The target is a flavin reductase like domain-containing protein from Thermotogaceae.

Target sequence: MNVYEGLLEDLREGRVILTSKAGNRVNGMTIGWGFFGIIWEEEYFISAVRPQRFTWRLVKESKRFTLNFLSEEYREALNYFGRVSGYQENKFEKGLLHLDELEGFTAPIKEAHTLIECSVTFASNVEPFVLPVEIIDKFYKDHGFHTLFFGKIEKVLQR

Starting binder: FFDDVEALTPSSDIERYARSLRRYIEEYGADDPFAQRHAKMLAEMREAYRARGGRDDDDYDRPPY

Co-folded model of the target and the binder:
């Protein structure tokens, strides 16, 4: 069985929380964009994170992130983690989702059915001039351009 | 691992976009259709930035995508 089977659908449906931790700071944000693929002969997940998100700083500082794949039963939590700023509150104190402590994972969520740990080997900011103007108009005119964090897949856990 | 990416701001995004467009126009001319489409988009981006008060601060109310 391909361990990645069904995970792209979770991403398409916004059922993934990207988490990171640096020092005593931890945060997560719901994502719906990203790439599973092969580059530099390794398995990667490339995450797209805007610099204005608190999680961006955690990923940059730690060079690590965890992908937490959740079932649809956690939609309330997914909506909350997608809309609330980690600069404003500690999202885990809401009690909708709980951090776990698992060897090899930076910030795993207990409720996740699949966990993927990544180490960032490269990051690059999306350059405006090379984009079609339609993409800029739809996604970037009023918002910051994404950073692409190239996350080498270090560990996968399904439970 | 080095700090190889900086936290970009709305004003720095506008400046790097404008710089790339100027370089393109110097080579291909301001009447080039590609240059004109980007010039229009850059103008709209500047207007959106001014409409937000010209702020580069973090905005906790950003959309989830």
């Amino acid at each position: 069985m391909n361990v990645y089977e069904g995970l792209l659908e979770d991403l398409r449906e916004g059922r993934v929380i990207l988490t990171s931790k640096a020092g005593n700071r931890v945060n997560g944000m719901t994502i719906g964009w990203g790439f599973f693929g092969i580059i530099w002969e390794e398995e990667y997940f490339i995450s797209a994170v805007r610099p204005q998100r608190f999680t961006w700083r955690l990923v940059k500082e730690s060079k690590r992130f965890t992908l937490n794949f959740l079932s649809e039963e956690y939609r309330e939590a997914l909506n909350y983690f997608g809309r609330v700023s980690g600069y404003q509150e500690n999202k885990f104190e809401k009690g909708l989702l709980h951090l776990d402590e698992l060897e090899g994972f930076t910030a795993p969520i207990k409720e996740a059915h699949t966990l993927i740990e990544c180490s960032v080997t490269f990051a690059s900011n999306v350059e405006p001039f090379v984009l079609p103007v339609e993409i800029i108009d739809k996604f970037y005119k009023d918002h910051g351009f994404h950073t692409l964090f190239f996350g080498k897949i270090e560990k996968v856990l399904q439970r | 691992f080095f700090d190889d990416v900086e936290a970009l701001t709305p004003s720095s995004d506008i400046e790097r976009y404008a710089r790339s467009l100027r370089r393109y126009i110097e080579e291909y001319g301001a009447d080039d259709p590609f240059a004109q489409r980007h010039a229009k988009m850059l103008a709209e981006m500047r207007e959106a930035y001014r409409a937000r008060g010209g702020r580069d601060d973090d905005d906790y109310d950003r959309p989830p995508y």

All structures and binding changes here are computed predictions, not measurements.

In trial 1, H38K yields a binder predicted to grip the target more firmly than the starting design. His38, in the binder's second helix, rests against target Phe129 and Val133. Lysine keeps those contacts and adds hydrogen bonds to the backbone of target Phe129 and Leu131, probably because its long, flexible chain can carry an amine to the carbonyls. Elsewhere, binder Met45 meets target Ile136, while binder Arg16 loses its hydrogen bond to target Val126. This becomes the running best.

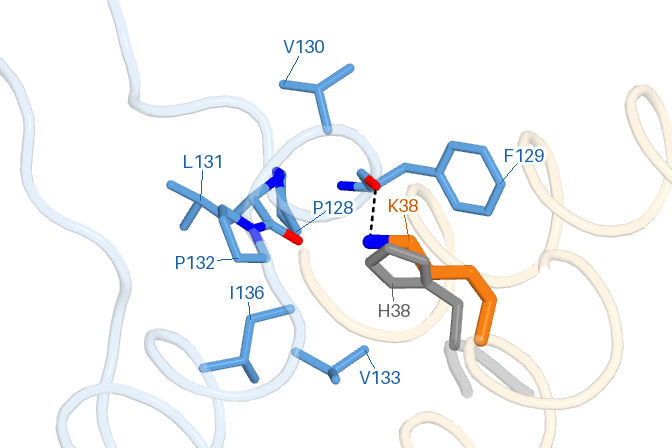
H38K near target Phe129, Leu131 and Val133, with the old side chain gray, the new one orange and target residues blue. Each close-up shows one of several predicted models, with close polar atoms joined by dashes; the text counts only contacts that most of the models share.

In trial 2, F1V+D56N is predicted to bind about as well as the running best. In the binder's loops, Val1 trades a faint contact with target Phe122 for one with Lys63, and Asn56 only grazes target Gln52. New contacts from binder Phe2 and Asp59 bring no net benefit, and neither substitution is kept.

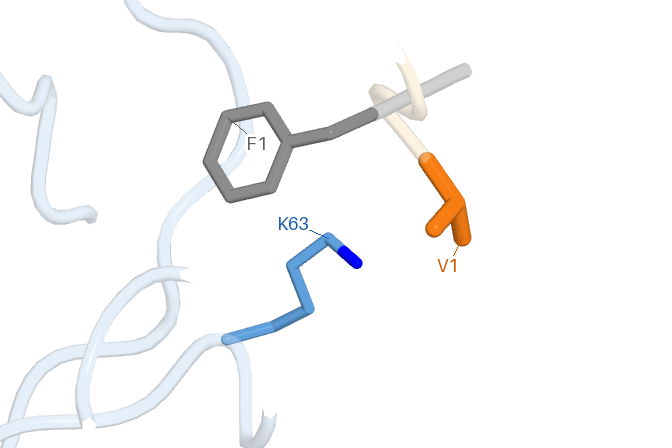
F1V beside target Lys63, with the old binder overlaid on the new pose.

For the Y17M variant in trial 3, the modelled interface binds worse. Methionine, in the first helix, touches target Pro128 and Phe129 as tyrosine does, but a flat ring may fit these cyclic side chains better than a flexible chain. Binder Ala48 also loses touch with target Lys141. Tyr17 stays.

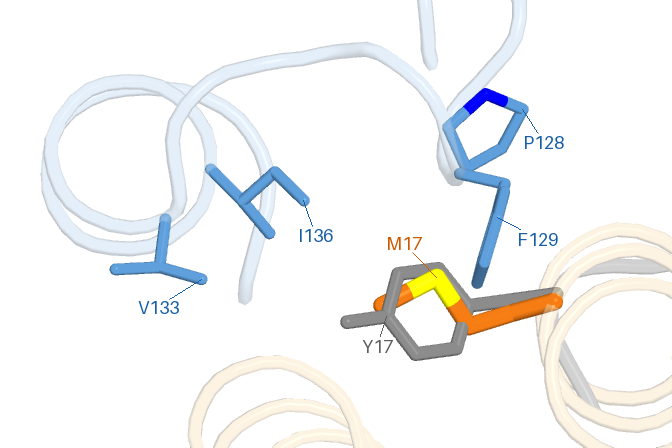
Y17M beside target Pro128 and Phe129.

In trial 4, F1L is expected to grip about as firmly as the running best. Leucine lies against target Thr121, whereas phenylalanine brushes Phe122. Together with trial 2, this suggests that the binder's first residue contributes little. Phe1 stays.

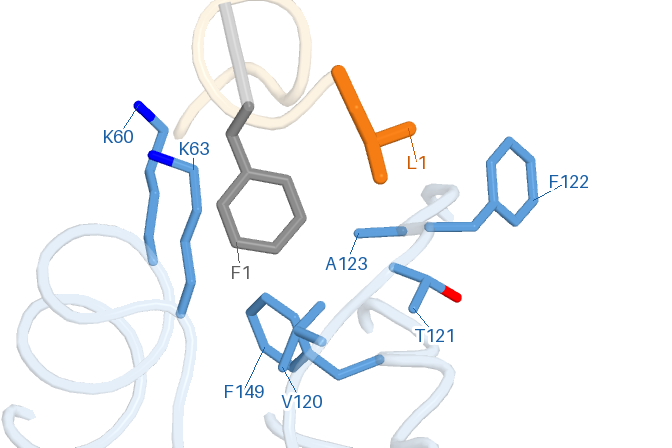
F1L near target Thr121 and Phe122.

Versus the running best, A7R+R62P in trial 5 is predicted to bind better. Arg7 preserves alanine's contact with target Trp56 and adds packing and a hydrogen bond at target Pro51, despite the like charge of target Arg57 nearby. Arg62 has no steady partner, but Pro62 nestles against target Gln52 and Arg53, its backbone hydrogen bonding to the latter, perhaps helped by a stiffer loop. Binder Asp4 also gains salt bridges to target Lys60 and Lys63, although binder Val5 and Leu8 lose backbone hydrogen bonds. Both loop substitutions carry forward, their separate contributions unknown.

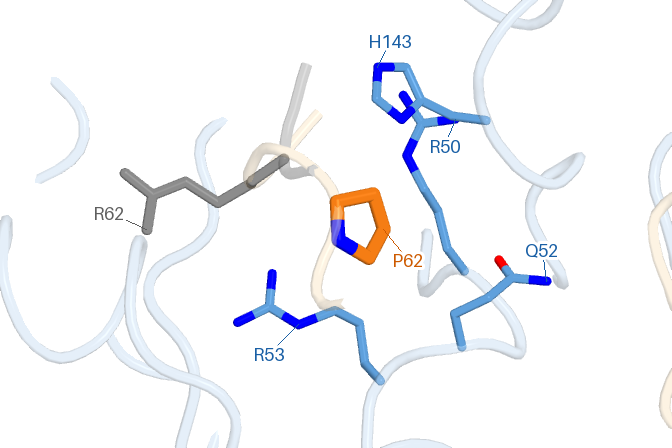
R62P near target Gln52 and Arg53, with the old binder overlaid on the new pose.

For S20L+K38A in trial 6, the computed interface binds far worse. Binder Ser20 and Lys38 both touch target Phe129 beforehand, and the variant cannot be placed reliably. Alanine cannot supply lysine's hydrogen bonds, and leucine may crowd the ring, but these effects are not separated. Both are discarded.

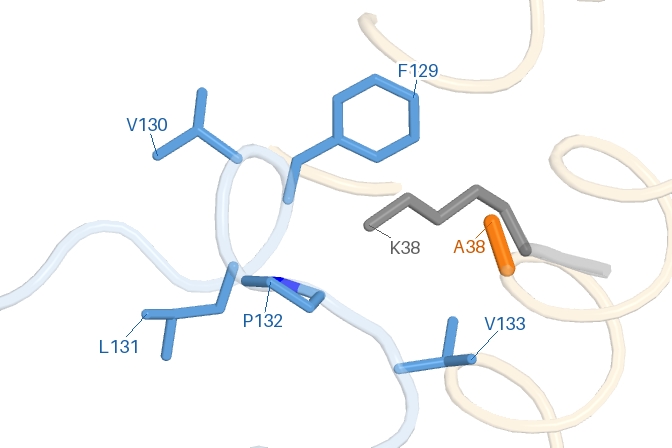
K38A near target Phe129 and Leu131, with the variant overlaid on the earlier pose.

In trial 7, K38L+A48L gives a predicted grip far weaker than the running best's. Its position on the target is uncertain, so new contacts cannot be read. Leu38 lacks the hydrogen-bonding amine, while Leu48 adds bulk where the second helix meets target Lys141. Neither is kept.

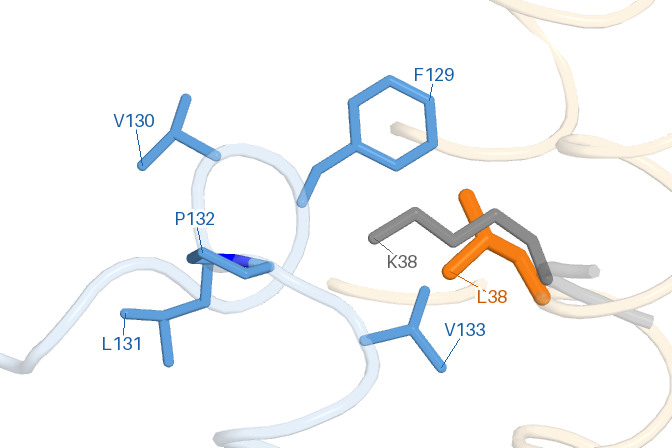
K38L near target Phe129, Leu131 and Val133.

Versus the running best, K38I in trial 8 is predicted to bind far worse. Again no dependable pose emerges, and this time position 38 alone is responsible. Isoleucine offers hydrophobic surface but has neither lysine's reach nor its amine, suggesting that the bonds to the target's Phe129 and Leu131 backbone help anchor the binder. Lys38 stays.

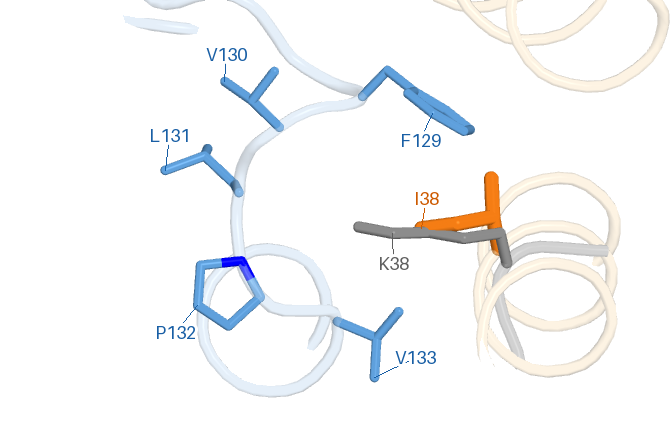
K38I near target Phe129 and Leu131, with the variant overlaid on the earlier pose.

For R7W+P63Y in trial 9, the modelled interface binds worse. Trp7 gives up arginine's hold on target Pro51 and Trp56 and finds no lasting replacement, while Tyr63 meets target His143 as proline does. Binder Asp4 also loses its salt bridges. The contacts point toward position 7 without isolating it, and both substitutions are dropped.

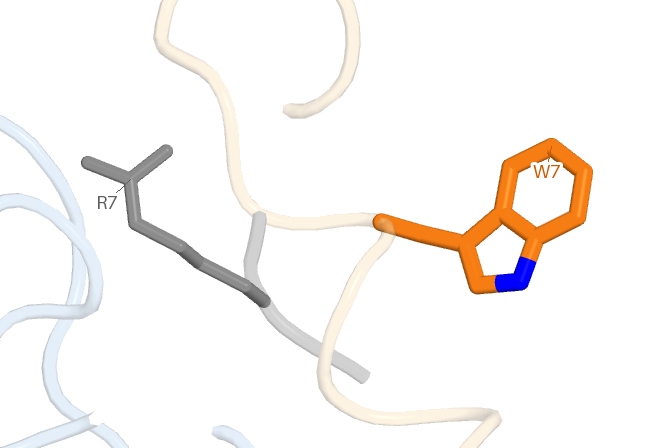
R7W, with the old binder overlaid on the new pose and no target residue close enough to draw.

In trial 10, A48E+D58P is expected to grip less firmly than the running best. Glu48 touches target Lys141, as alanine does, without forming a salt bridge. In the binder's tail, Pro58 meets target Gln52 but forfeits aspartate's salt bridge to Arg57 and contact with Tyr87. Binder Glu44 also loses its bridge to target Lys141, so lost charge pairing may explain the decline. Neither is kept.

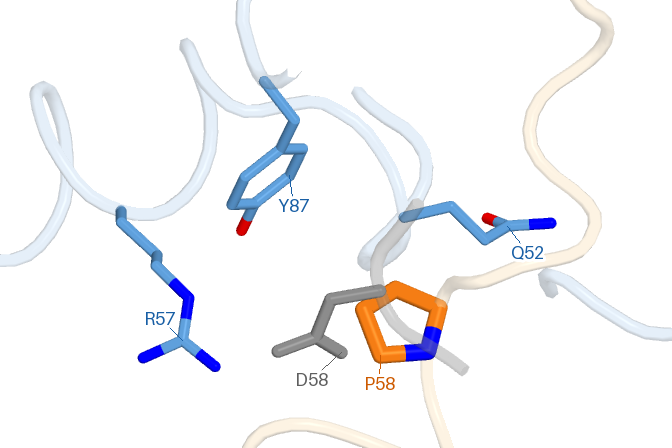
D58P near target Gln52, Arg57 and Tyr87.

Versus the running best, E44F in trial 11 is predicted to bind worse. Glu44, in the second helix, sits near the negative target Asp137 but pairs with target Lys141. Phenylalanine removes both repulsion and attraction, merely leaning on the lysine, and binder Asp4's salt bridges vanish too. The attraction apparently matters more, and Glu44 stays.

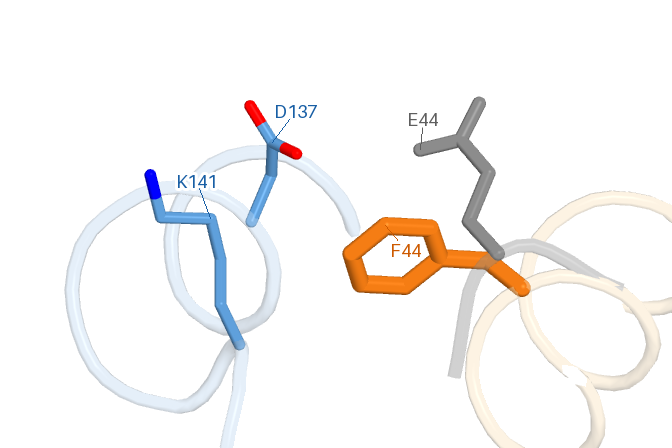
E44F beside target Asp137 and Lys141.

For L8M in trial 12, the computed interface binds better. Both side chains touch target Asn125 from the binder's opening loop, and binder Val5 now reaches target Lys60. Unbranched methionine may let the loop settle more closely, though the contacts explain little. Met8 carries forward.

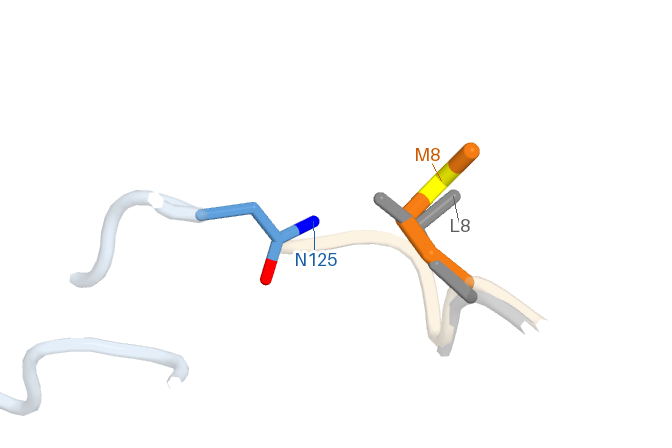
L8M beside target Asn125.

In trial 13, D4S is predicted to grip about as firmly as the running best. Serine surrenders the salt bridges to target Lys60 and Lys63 and only skims Ala123, while the backbone of binder Val5 regains a hydrogen bond to target Lys60. That may compensate, or the bridges may be worth little. Asp4 stays.

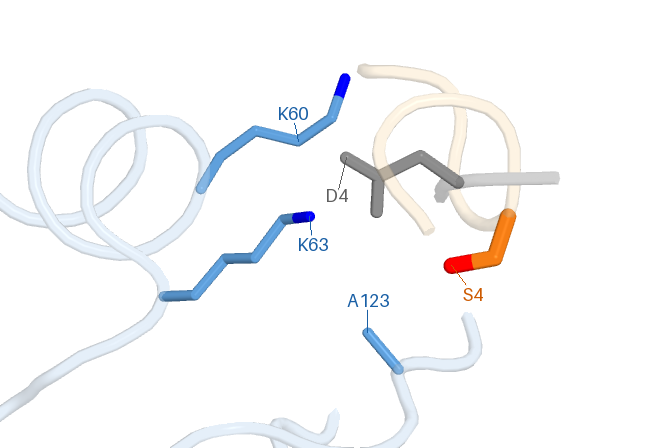
D4S near target Lys60, Lys63 and Ala123.

Versus the running best, R16W+E44W in trial 14 is expected to bind far worse. Binder Arg16 and Glu44 pair with target Glu127 and Lys141, respectively, and the variant has no trustworthy placement. Lost charges or added bulk on either helix could be responsible. Both substitutions are discarded.

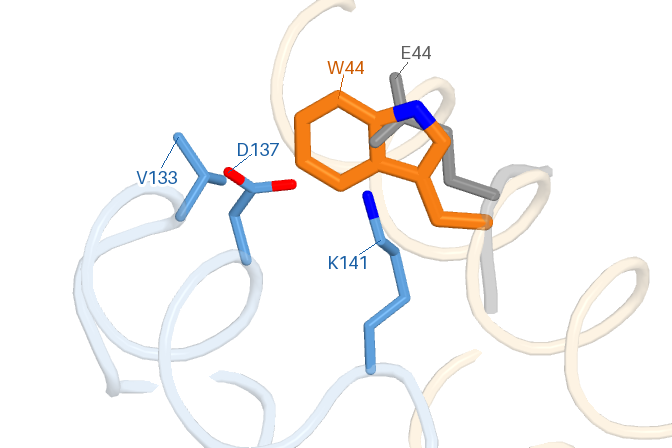
E44W near target Asp137 and Lys141, with the variant overlaid on the earlier pose.

For M8I in trial 15, the modelled interface binds far worse. Isoleucine keeps the contact with target Asn125 and adds Pro51, yet binder Glu6 and Arg7 lose their hydrogen bonds to those same residues. Branching next to the backbone, absent in both leucine and methionine, may distort the loop. Met8 stays.

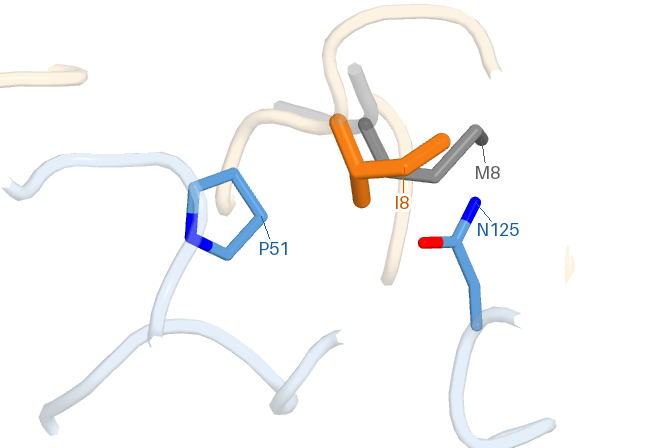
M8I beside target Pro51 and Asn125.

In trial 16, S12Q+D59S yields a binder predicted to grip more firmly than the running best. Position 12, in the first helix, has no stable target contact before or after. In the tail, Ser59 gives up a backbone hydrogen bond to target Gln88 and just brushes Gln52. Binder Pro63 gains a backbone hydrogen bond to target Arg53 and binder Tyr65 reaches target Ile31, while binder Met8 and Tyr60 lose contacts. The tail may sit better, but neither substitution can be credited alone. Both carry forward.

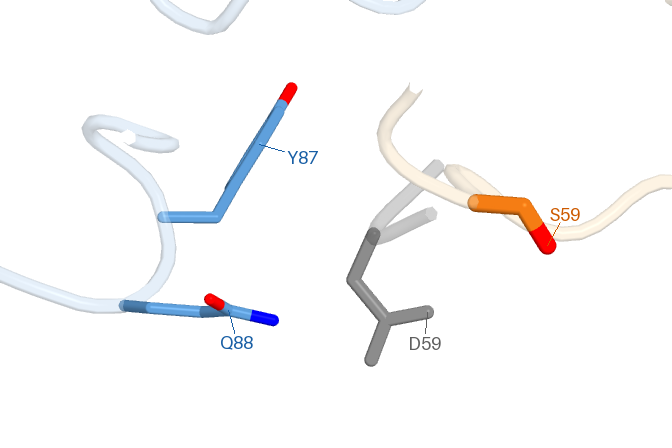
D59S near target Tyr87 and Gln88.

Versus the running best, D13Q in trial 17 is predicted to bind worse. Glutamine, in the first helix, keeps aspartate's contact with target Phe145, bonds to its backbone and reaches Gly144. However, binder Arg16 loses its contact with target Pro128 and a hydrogen bond to Val126 that has re-formed in the running best. Those losses may outweigh the local gain. Asp13 stays.

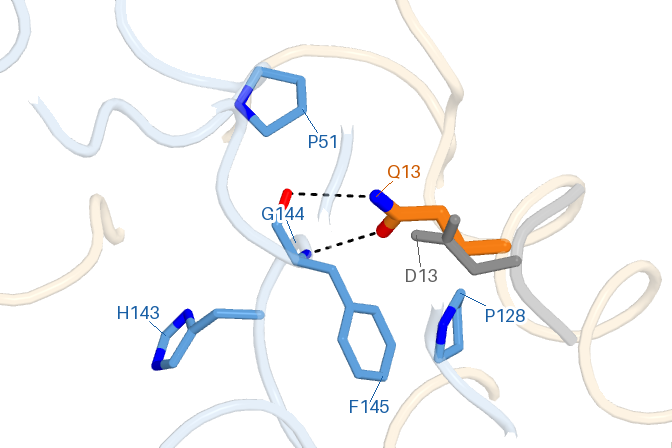
D13Q near target Pro128, Gly144 and Phe145.

The overall best is the trial 16 design, A7R+L8M+S12Q+H38K+D59S+R62P, predicted to bind far better than the start, with a confidently modelled interface.

Final binder: FFDDVERMTPSQDIERYARSLRRYIEEYGADDPFAQRKAKMLAEMREAYRARGGRDDDSYDPPPY

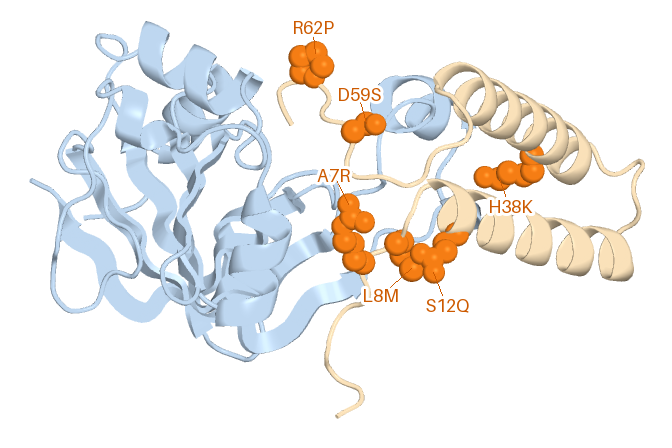
The final complex, with the target pale blue, the binder pale orange and side chains that differ from the start as orange spheres.

The predictions favor a binder that surrounds target Phe129 with Tyr17, Ser20, Leu21, Tyr24 and Phe34, and above all offers Lys38's long, amine-tipped chain to the neighboring target backbone. Binder Met41 and Met45 cover the hydrophobic patch around target Ile136, while binder Arg16 and Glu44 complement the charges of target Glu127 and Lys141. In the opening loop, the favored design has Val5 and Arg7 against target Trp56 and a flexible methionine at position 8. Its tail includes Pro62 and holds on through Pro63 and Tyr65. Binder positions 1 and 4 appear more tolerant. The predictions disfavor aliphatic replacements for Lys38, methionine in place of the ring at 17, aromatics at 44, isoleucine at 8, and new contacts that come at the cost of a neighbor's hydrogen bonds.